# Fitting a minibinder to a DUF4339 domain

How do you cover a surface that is both greasy and polar? This site set tryptophans, a tyrosine and a leucine among glycines, amides and an aspartate. A binder had to shield the hydrophobic parts from water while supplying partners for the polar groups it covered.

Our target was a DUF4339 domain-containing protein from Actinomycetes. All structures and binding effects here came from prediction, and none was measured.

The target sequence: YQGQPQPGQSQQPPAAQPPPGPGSAGPPPLPTAEQWYVGANGQQLGPFDRNQLAQRVAAGEVRHDTLVWKTGMAQWAPAGQVADVAPLLANVPPPLPPQS

The starting 93-residue minibinder: SLSKEELARRLERRIRRMARRYAAEARRLGLPELAEEILRGATGPNSPVEQYRRQSEGLSPEEAAALLEEKVRRYGSFNDALIRQAARRRAAQ

This is the structural model for those sequences.
Amino acid sequence: YQGQPQPGQSQQPPAAQPPPGPGSAGPPPLPTAEQWYVGANGQQLGPFDRNQLAQRVAAGEVRHDTLVWKTGMAQWAPAGQVADVAPLLANVPPPLPPQS
Amino acid sequence: SLSKEELARRLERRIRRMARRYAAEARRLGLPELAEEILRGATGPNSPVEQYRRQSEGLSPEEAAALLEEKVRRYGSFNDALIRQAARRRAAQ
């Protein structure tokens, strides 16, 4: 639990630092806002923002048992168990029924 | 200073080591097809290394190192969850 900065590296002390805000400028913005990944066929597809994730849910590519992850989550979890995703799954229209 | 290519090679070695460990665990649990899937996911255009190469363009060395550690954490958590999910499905059949 050593809490002191290492010499020879440029870094801020680990004291009560607020979460990184938009003021942490680098030339290209890091995708540090909501980034999502979706597990498919042993691969981690992404990063997606929320709109891109919603599109994949609507397309049927993300289902209740599909593993998903977003920045800040400790573990991958099935999409139906993730509070940010479960409403998207509930709003997906059912697949078009086959014609009778 | 650390080059982007050196960081990418370090990540690749770590990911390959992790993939072998997870694949061995999947085989030990009786999931050999999953083990092959894990090994395939360690390479290719959606692999952590290839995603890292694309996403590290333009990053400072500090940002690139932080991204590398995130890729390692996410990859480990992914394969752990994948194995657990597959083992539960098999046990339920």

The binder's fourth helix made most of the contacts. Its R74 lay against target Y37, W69 and W76, its F78 covered a patch around target G39 and G42, and its A81 and L82 met target L67. Farther along, its Q85 and R89 engaged target D65. Each mutant was built on the best design so far and compared with it.

## E63->L and R74->Y

With E63->L and R74->Y, both in helix 4, predicted affinity was far lower. No reliable complex emerged. Binder E63 had made no lasting contact, but R74 had combined aromatic packing with hydrogen bonds to target Q44 and, through its backbone, W76. A rigid phenol may have fitted poorly where a flexible chain had been.

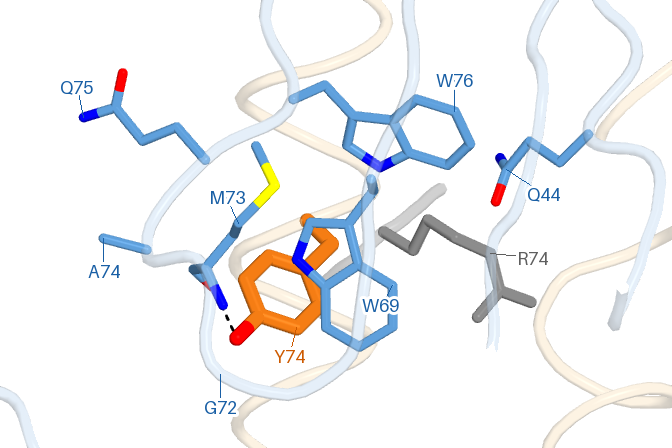
R74->Y near target Q44, W69 and W76, with the old side chain gray, the new one orange and target residues blue. Here and below, any dashes link polar atoms that lie close in one sampled model; some don't hold up in repeat predictions, and the text doesn't count them.

## E57->D and A81->L

The mutant carrying E57->D and A81->L came out far behind in the prediction. Binder E57 sat in a loop without a regular target partner, while A81 rested its methyl against target L67. Leucine might have crowded that contact, though the model gave no dependable pose in which to check.

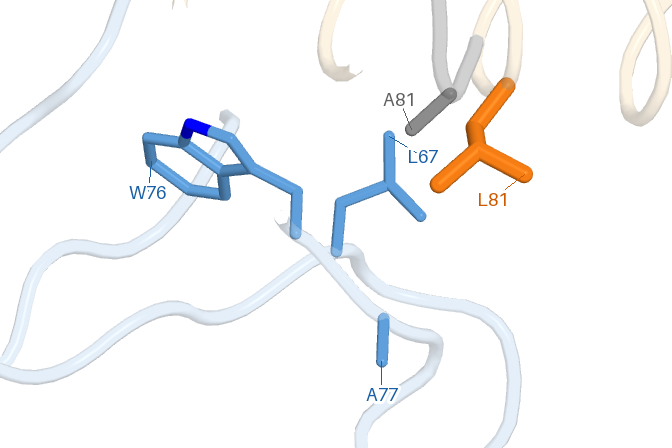
A81->L beside target L67 and W76.

## G58->E, E63->Y and S77->A

G58->E, E63->Y and S77->A left computed binding about the same. Binder loop position 58 still had no partner, while the new Y63 reached target L30. In helix 4, alanine at 77 gave up serine's hydrogen bond to the target W76 backbone, and binder Q55 lost its bond to target Y37. Gains and losses may have cancelled, and we kept the starting design.

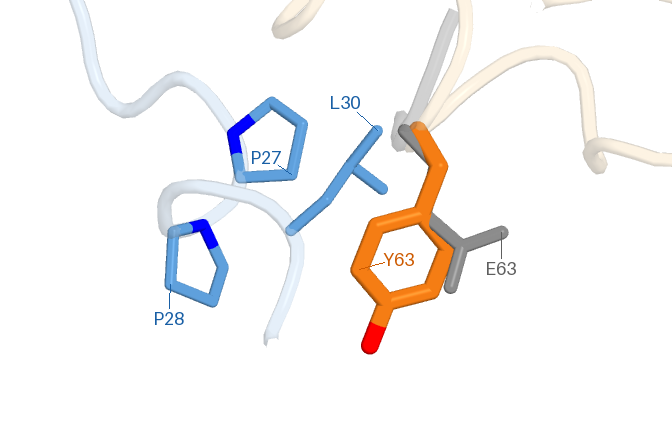
E63->Y near target P27, P28 and L30.

## E37->Q and S77->R

E37->Q with S77->R was predicted to impair binding severely. Binder E37, in helix 2, had leaned on target N41, and glutamine kept its shape while removing its charge. Arginine replaced the short hydroxyl that had bonded to the target W76 backbone. The mutant could not be placed with confidence, so the contacts offered no explanation.

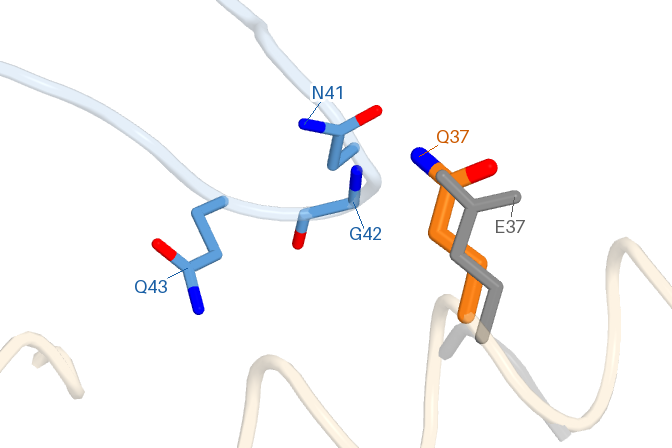
E37->Q beside target N41, G42 and Q43.

## E37->S, R74->F and S77->R

For E37->S, R74->F and S77->R, predicted affinity was higher. The binder settled into a different position. Its F74 lay against target Y37, Q44, W69 and W76 without arginine's hydrogen bonds, and its R77 bonded to the backbone of target A74. The shorter S37 only grazed target N41 and G42, and binder A81 loosened from target L67.

An uncharged side chain plausibly suited the aromatic cluster, though no mutation was tested alone. Notice that S77->R had also been in the previous mutant, so its company mattered. This became the best design so far, with all three mutations carried forward.

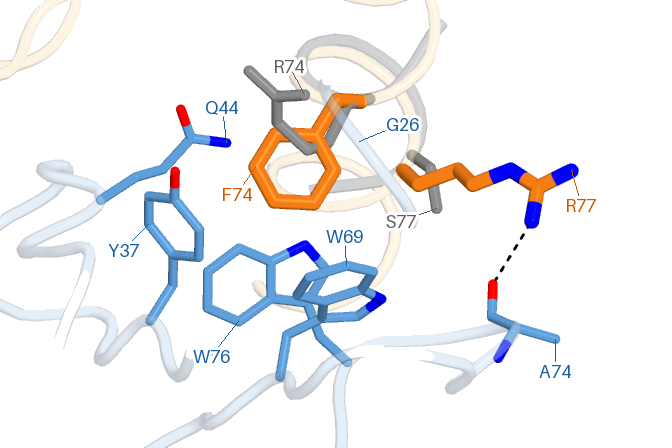
R74->F and S77->R among target Y37, Q44, W69, A74 and W76.

## E70->D and R77->I

Computed binding went down sharply with E70->D and R77->I, both in helix 4. Binder E70 had no persistent contact in this background, whereas R77 had bonded to the target A74 backbone, which isoleucine's side chain cannot do. Both replacements also favor helices less, a possible reason why no convincing complex formed.

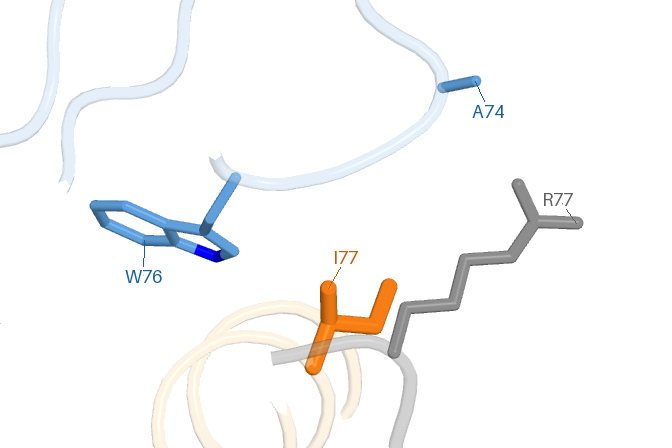
R77->I next to target A74 and W76.

## E63->K and F74->Y

E63->K and F74->Y put the mutant far behind in the prediction. Its placement was uncertain. The charge reversal fell on a binder position with no established contact, while tyrosine added just a hydroxyl to the ring lying against target Y37, W69 and W76. That hydroxyl may have lacked room or a partner, which would also fit the earlier tyrosine mutant.

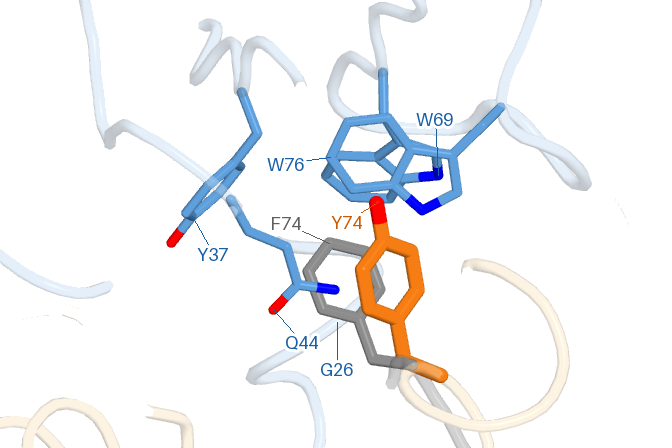
F74->Y among target Y37, Q44, W69 and W76.

## A66->V, F74->W and A81->K

Together, A66->V, F74->W and A81->K were predicted to impair binding greatly. All three enlarged side chains on helix 4. Binder A66 had not engaged the target, but F74 already occupied the aromatic cluster, and A81 lightly brushed target L67 and W76. An oversized indole or a charge beside those hydrophobic groups could explain the lack of a trustworthy pose.

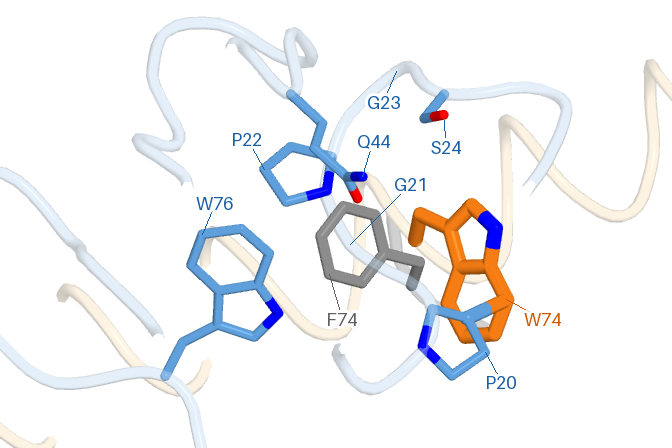
F74->W with target Q44, W76 and the stretch from P20 to S24.

## N46->F and Q85->E

Predicted affinity was much lower after N46->F and Q85->E. Binder N46, in a loop, had nestled against target Q43 and L45, and phenylalanine demanded more space there. Binder Q85 had bonded to the target D65 backbone. Glutamate cannot donate such a bond and would bring like charges together, a reasonable suspicion although the complex remained unresolved.

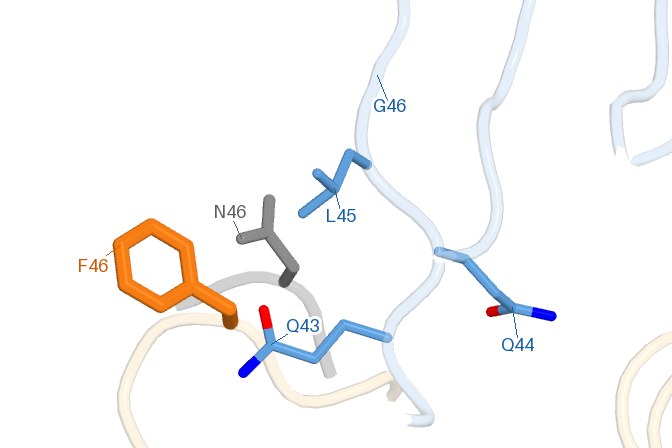
N46->F alongside target Q43, Q44 and L45.

## E70->K and F78->A

With E70->K and F78->A, computed binding went down steeply. Binder E70 had no regular partner, but F78 had spread across target G39, G42, Q43, Q44 and W76. Glycines leave backbone exposed for a flat ring to lie on, and a methyl could cover little of it. That loss seemed the likelier reason the model found no secure arrangement.

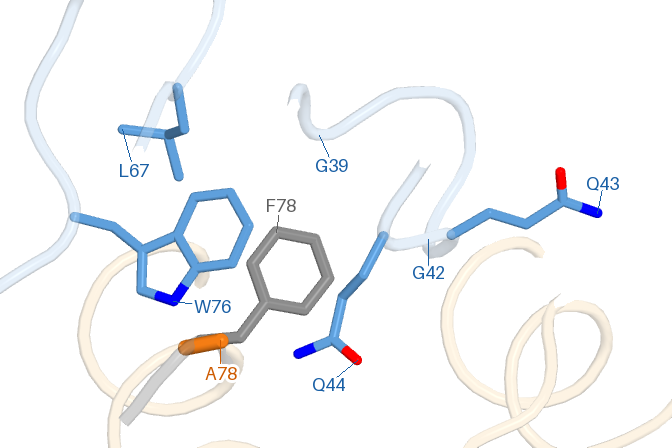
F78->A over target G39, G42, Q43, Q44 and W76.

## F74->M and R77->S

The mutant with F74->M and R77->S came out ahead in the prediction. Binder M74 kept the packing against target Y37, W69 and W76 and restored the backbone hydrogen bond to W76. Binder S77 bonded to the W76 backbone too, replacing arginine's bond to target A74. Meanwhile, binder E70 regained target W69, and binder F78 and A81 closed onto target L67.

Methionine is flexible like arginine and uncharged like phenylalanine, and with a small neighbor it may have let the helix seat more closely. Both mutations were carried forward in the new best design so far.

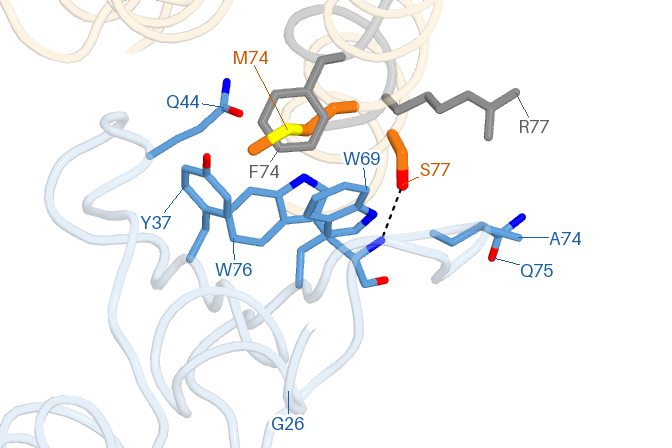
F74->M and R77->S beside target Y37, W69, A74 and W76.

## P48->H, Q55->E and A81->G

P48->H, Q55->E and A81->G gave a far lower predicted affinity. In helix 3, H48 made fuller contact with target Q44 than proline had, but E55 lost glutamine's hydrogen bond to target Y37. Without its methyl, binder position 81 scarcely reached target L67. The binder moved, its S37 lost a bond to the target G42 backbone, and its N46 lost its bond to target Q43 and its contact with L45. The added packing apparently could not repay those losses.

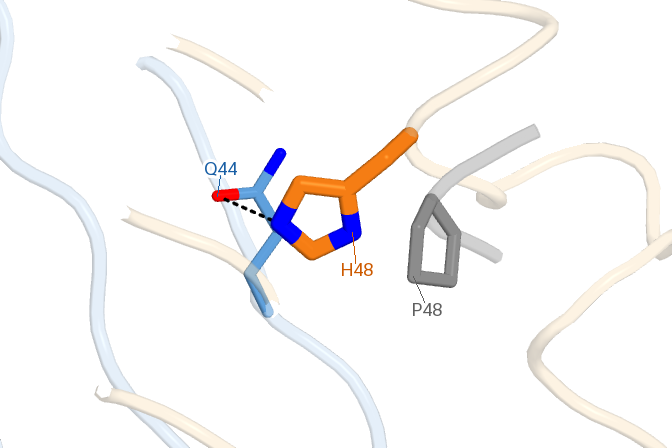
P48->H next to target Q44.

## Y75->N and Q85->H

Y75->N and Q85->H, both in helix 4, were predicted to impair binding. Binder N75 gained a hydrogen bond to target Q44, which tyrosine had only skimmed. However, H85 lost both the bond to the target D65 backbone and the packing against L67. A ring perhaps could not reproduce the reach of glutamine's flexible amide.

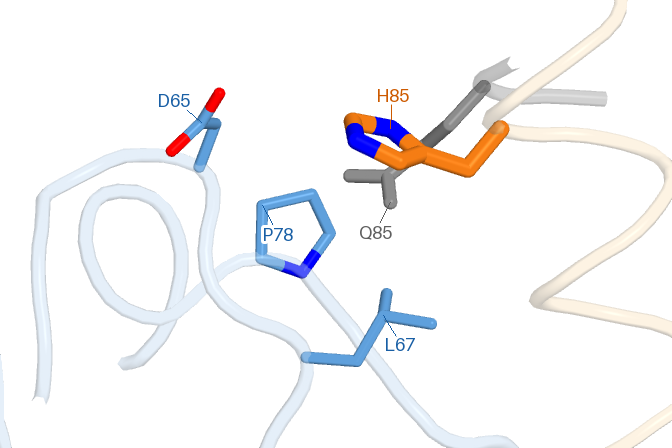
Q85->H near target D65, L67 and P78.

## S77->T and Q85->E

Computed binding went down with S77->T and Q85->E. Threonine kept a hydroxyl yet lost the bond to the target W76 backbone, perhaps because its branch changed the geometry. Binder E85 no longer engaged target D65 or L67 and only brushed P78, consistent with repulsion from the aspartate. Even near look-alikes had failed to preserve these contacts.

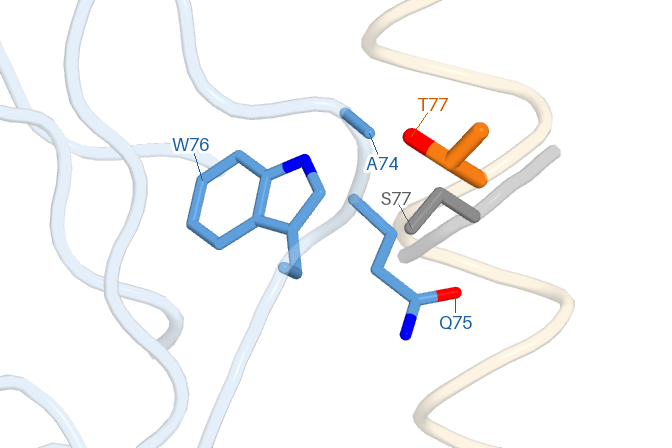
S77->T beside target A74, Q75 and W76.

## Q51->M and Y75->F

The Q51->M and Y75->F mutant came out behind in the prediction. In helix 3, methionine kept glutamine's contact with target Y37 and lay against Q44, but no longer bonded to the Q44 backbone. Binder F75 remained as peripheral as tyrosine, and binder S37 lost its bond to target G42. Covering a backbone polar group without pairing it may have been the cost.

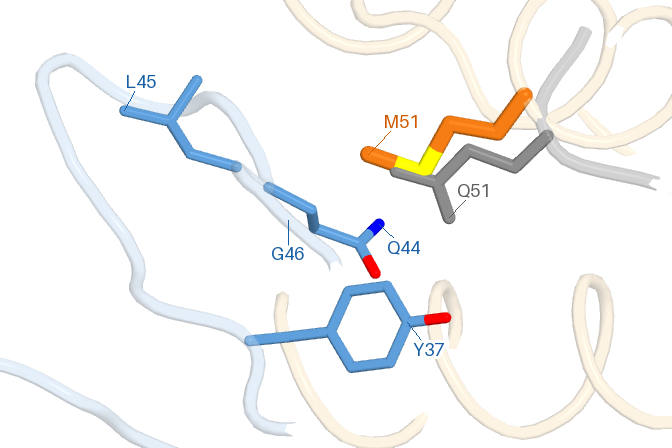
Q51->M along target Y37, Q44, L45 and G46.

## M74->Y, S77->Q and R89->Y

After M74->Y, S77->Q and R89->Y, predicted affinity was far lower. No credible pose remained. Binder M74 and S77 had both held target W76, and R89 had formed a salt bridge with target D65, which tyrosine cannot replace. Tyrosine at binder position 74 had now accompanied a large predicted loss in three backgrounds, though never as the only mutation.

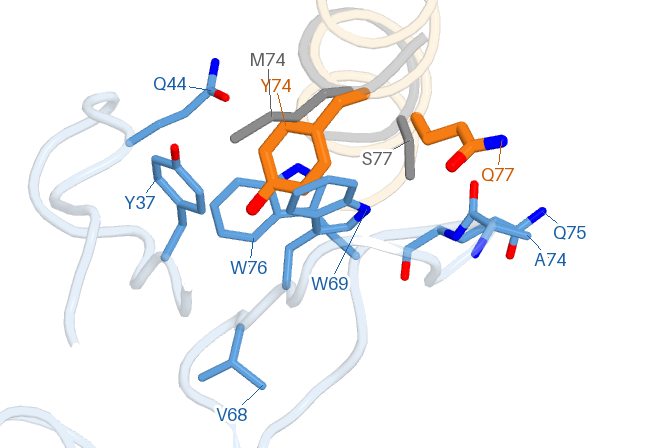
M74->Y and S77->Q near target Y37, W69, A74 and W76.

## Q51->L and M74->R

Q51->L with M74->R sent computed binding far down. The model could not settle on a complex. Leucine removed the binder amide that had bonded to the target Q44 backbone, and arginine returned a charge to the aromatic cluster. Since the starting design had accommodated R74, the change at 51, or the combination, was the more plausible cause.

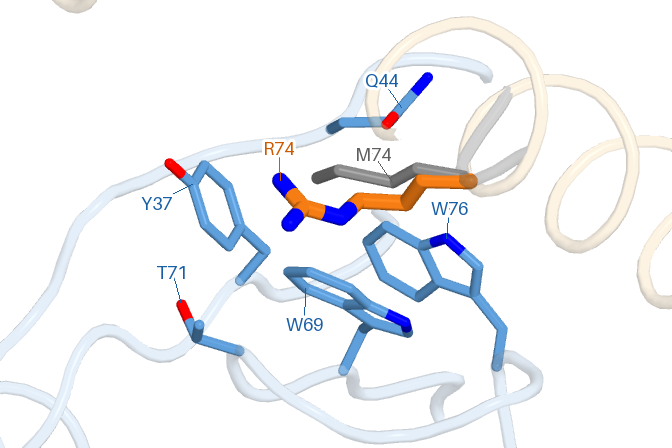
M74->R among target Y37, Q44, W69 and W76.

## S77->K and A81->F

S77->K and A81->F were predicted to impair binding. Binder K77 traded serine's bond to the target W76 backbone for contact with W69, and F81 extended beyond target L67 to Q75 and W76. The binder repositioned, its Q51 and Q55 finding the target G46 backbone. But its Q55 let go of target Y37, its E70 left W69, and its M74 lost the backbone bond to W76. The larger side chains seemed to have displaced a better fit.

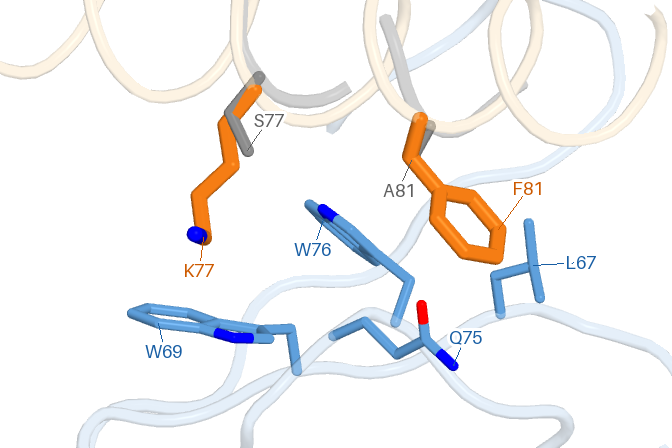
A81->F and S77->K beside target L67, W69, Q75 and W76.

## The final design

The overall best was the mutant made by F74->M and R77->S. It came out far ahead of the start in the prediction, with a confidently modelled interface. Its net changes were just E37->S, which bonded to the backbones of target N41 and G42, and R74->M.

Its sequence: SLSKEELARRLERRIRRMARRYAAEARRLGLPELAESILRGATGPNSPVEQYRRQSEGLSPEEAAALLEEKVRMYGSFNDALIRQAARRRAAQ

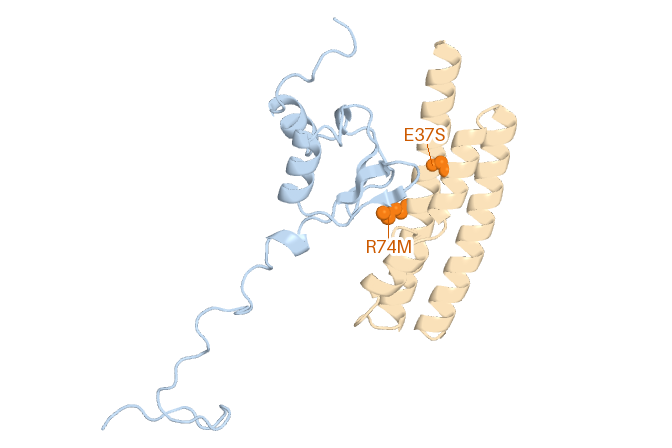
The whole final complex, with the target pale blue, the binder pale orange and side chains that differ from the start as orange spheres.

## What this target wants from a binder

The predictions favored a hydrophobic core on helix 4. That meant flexible methionine at binder position 74 against target Y37, W69 and W76, phenylalanine at 78 over the glycine patch, and a small alanine at 81 joining L82 against target L67.

Around that core they favored well-placed polar groups, many reaching the target's backbone. Serines at binder positions 37 and 77 served the target's N41–G42 loop and W76, respectively. The amides of binder N46, Q51 and Q55 paired with target Q43, Q44 and Y37, while binder Q85 and R89 held target D65.

The predictions disfavored tyrosine or tryptophan at binder position 74, loss of the ring at 78, larger residues or glycine at 81, hydrophobic replacements at 51, and glutamate or histidine at 85. Because mutations always came in groups, each of these preferences remained an inference.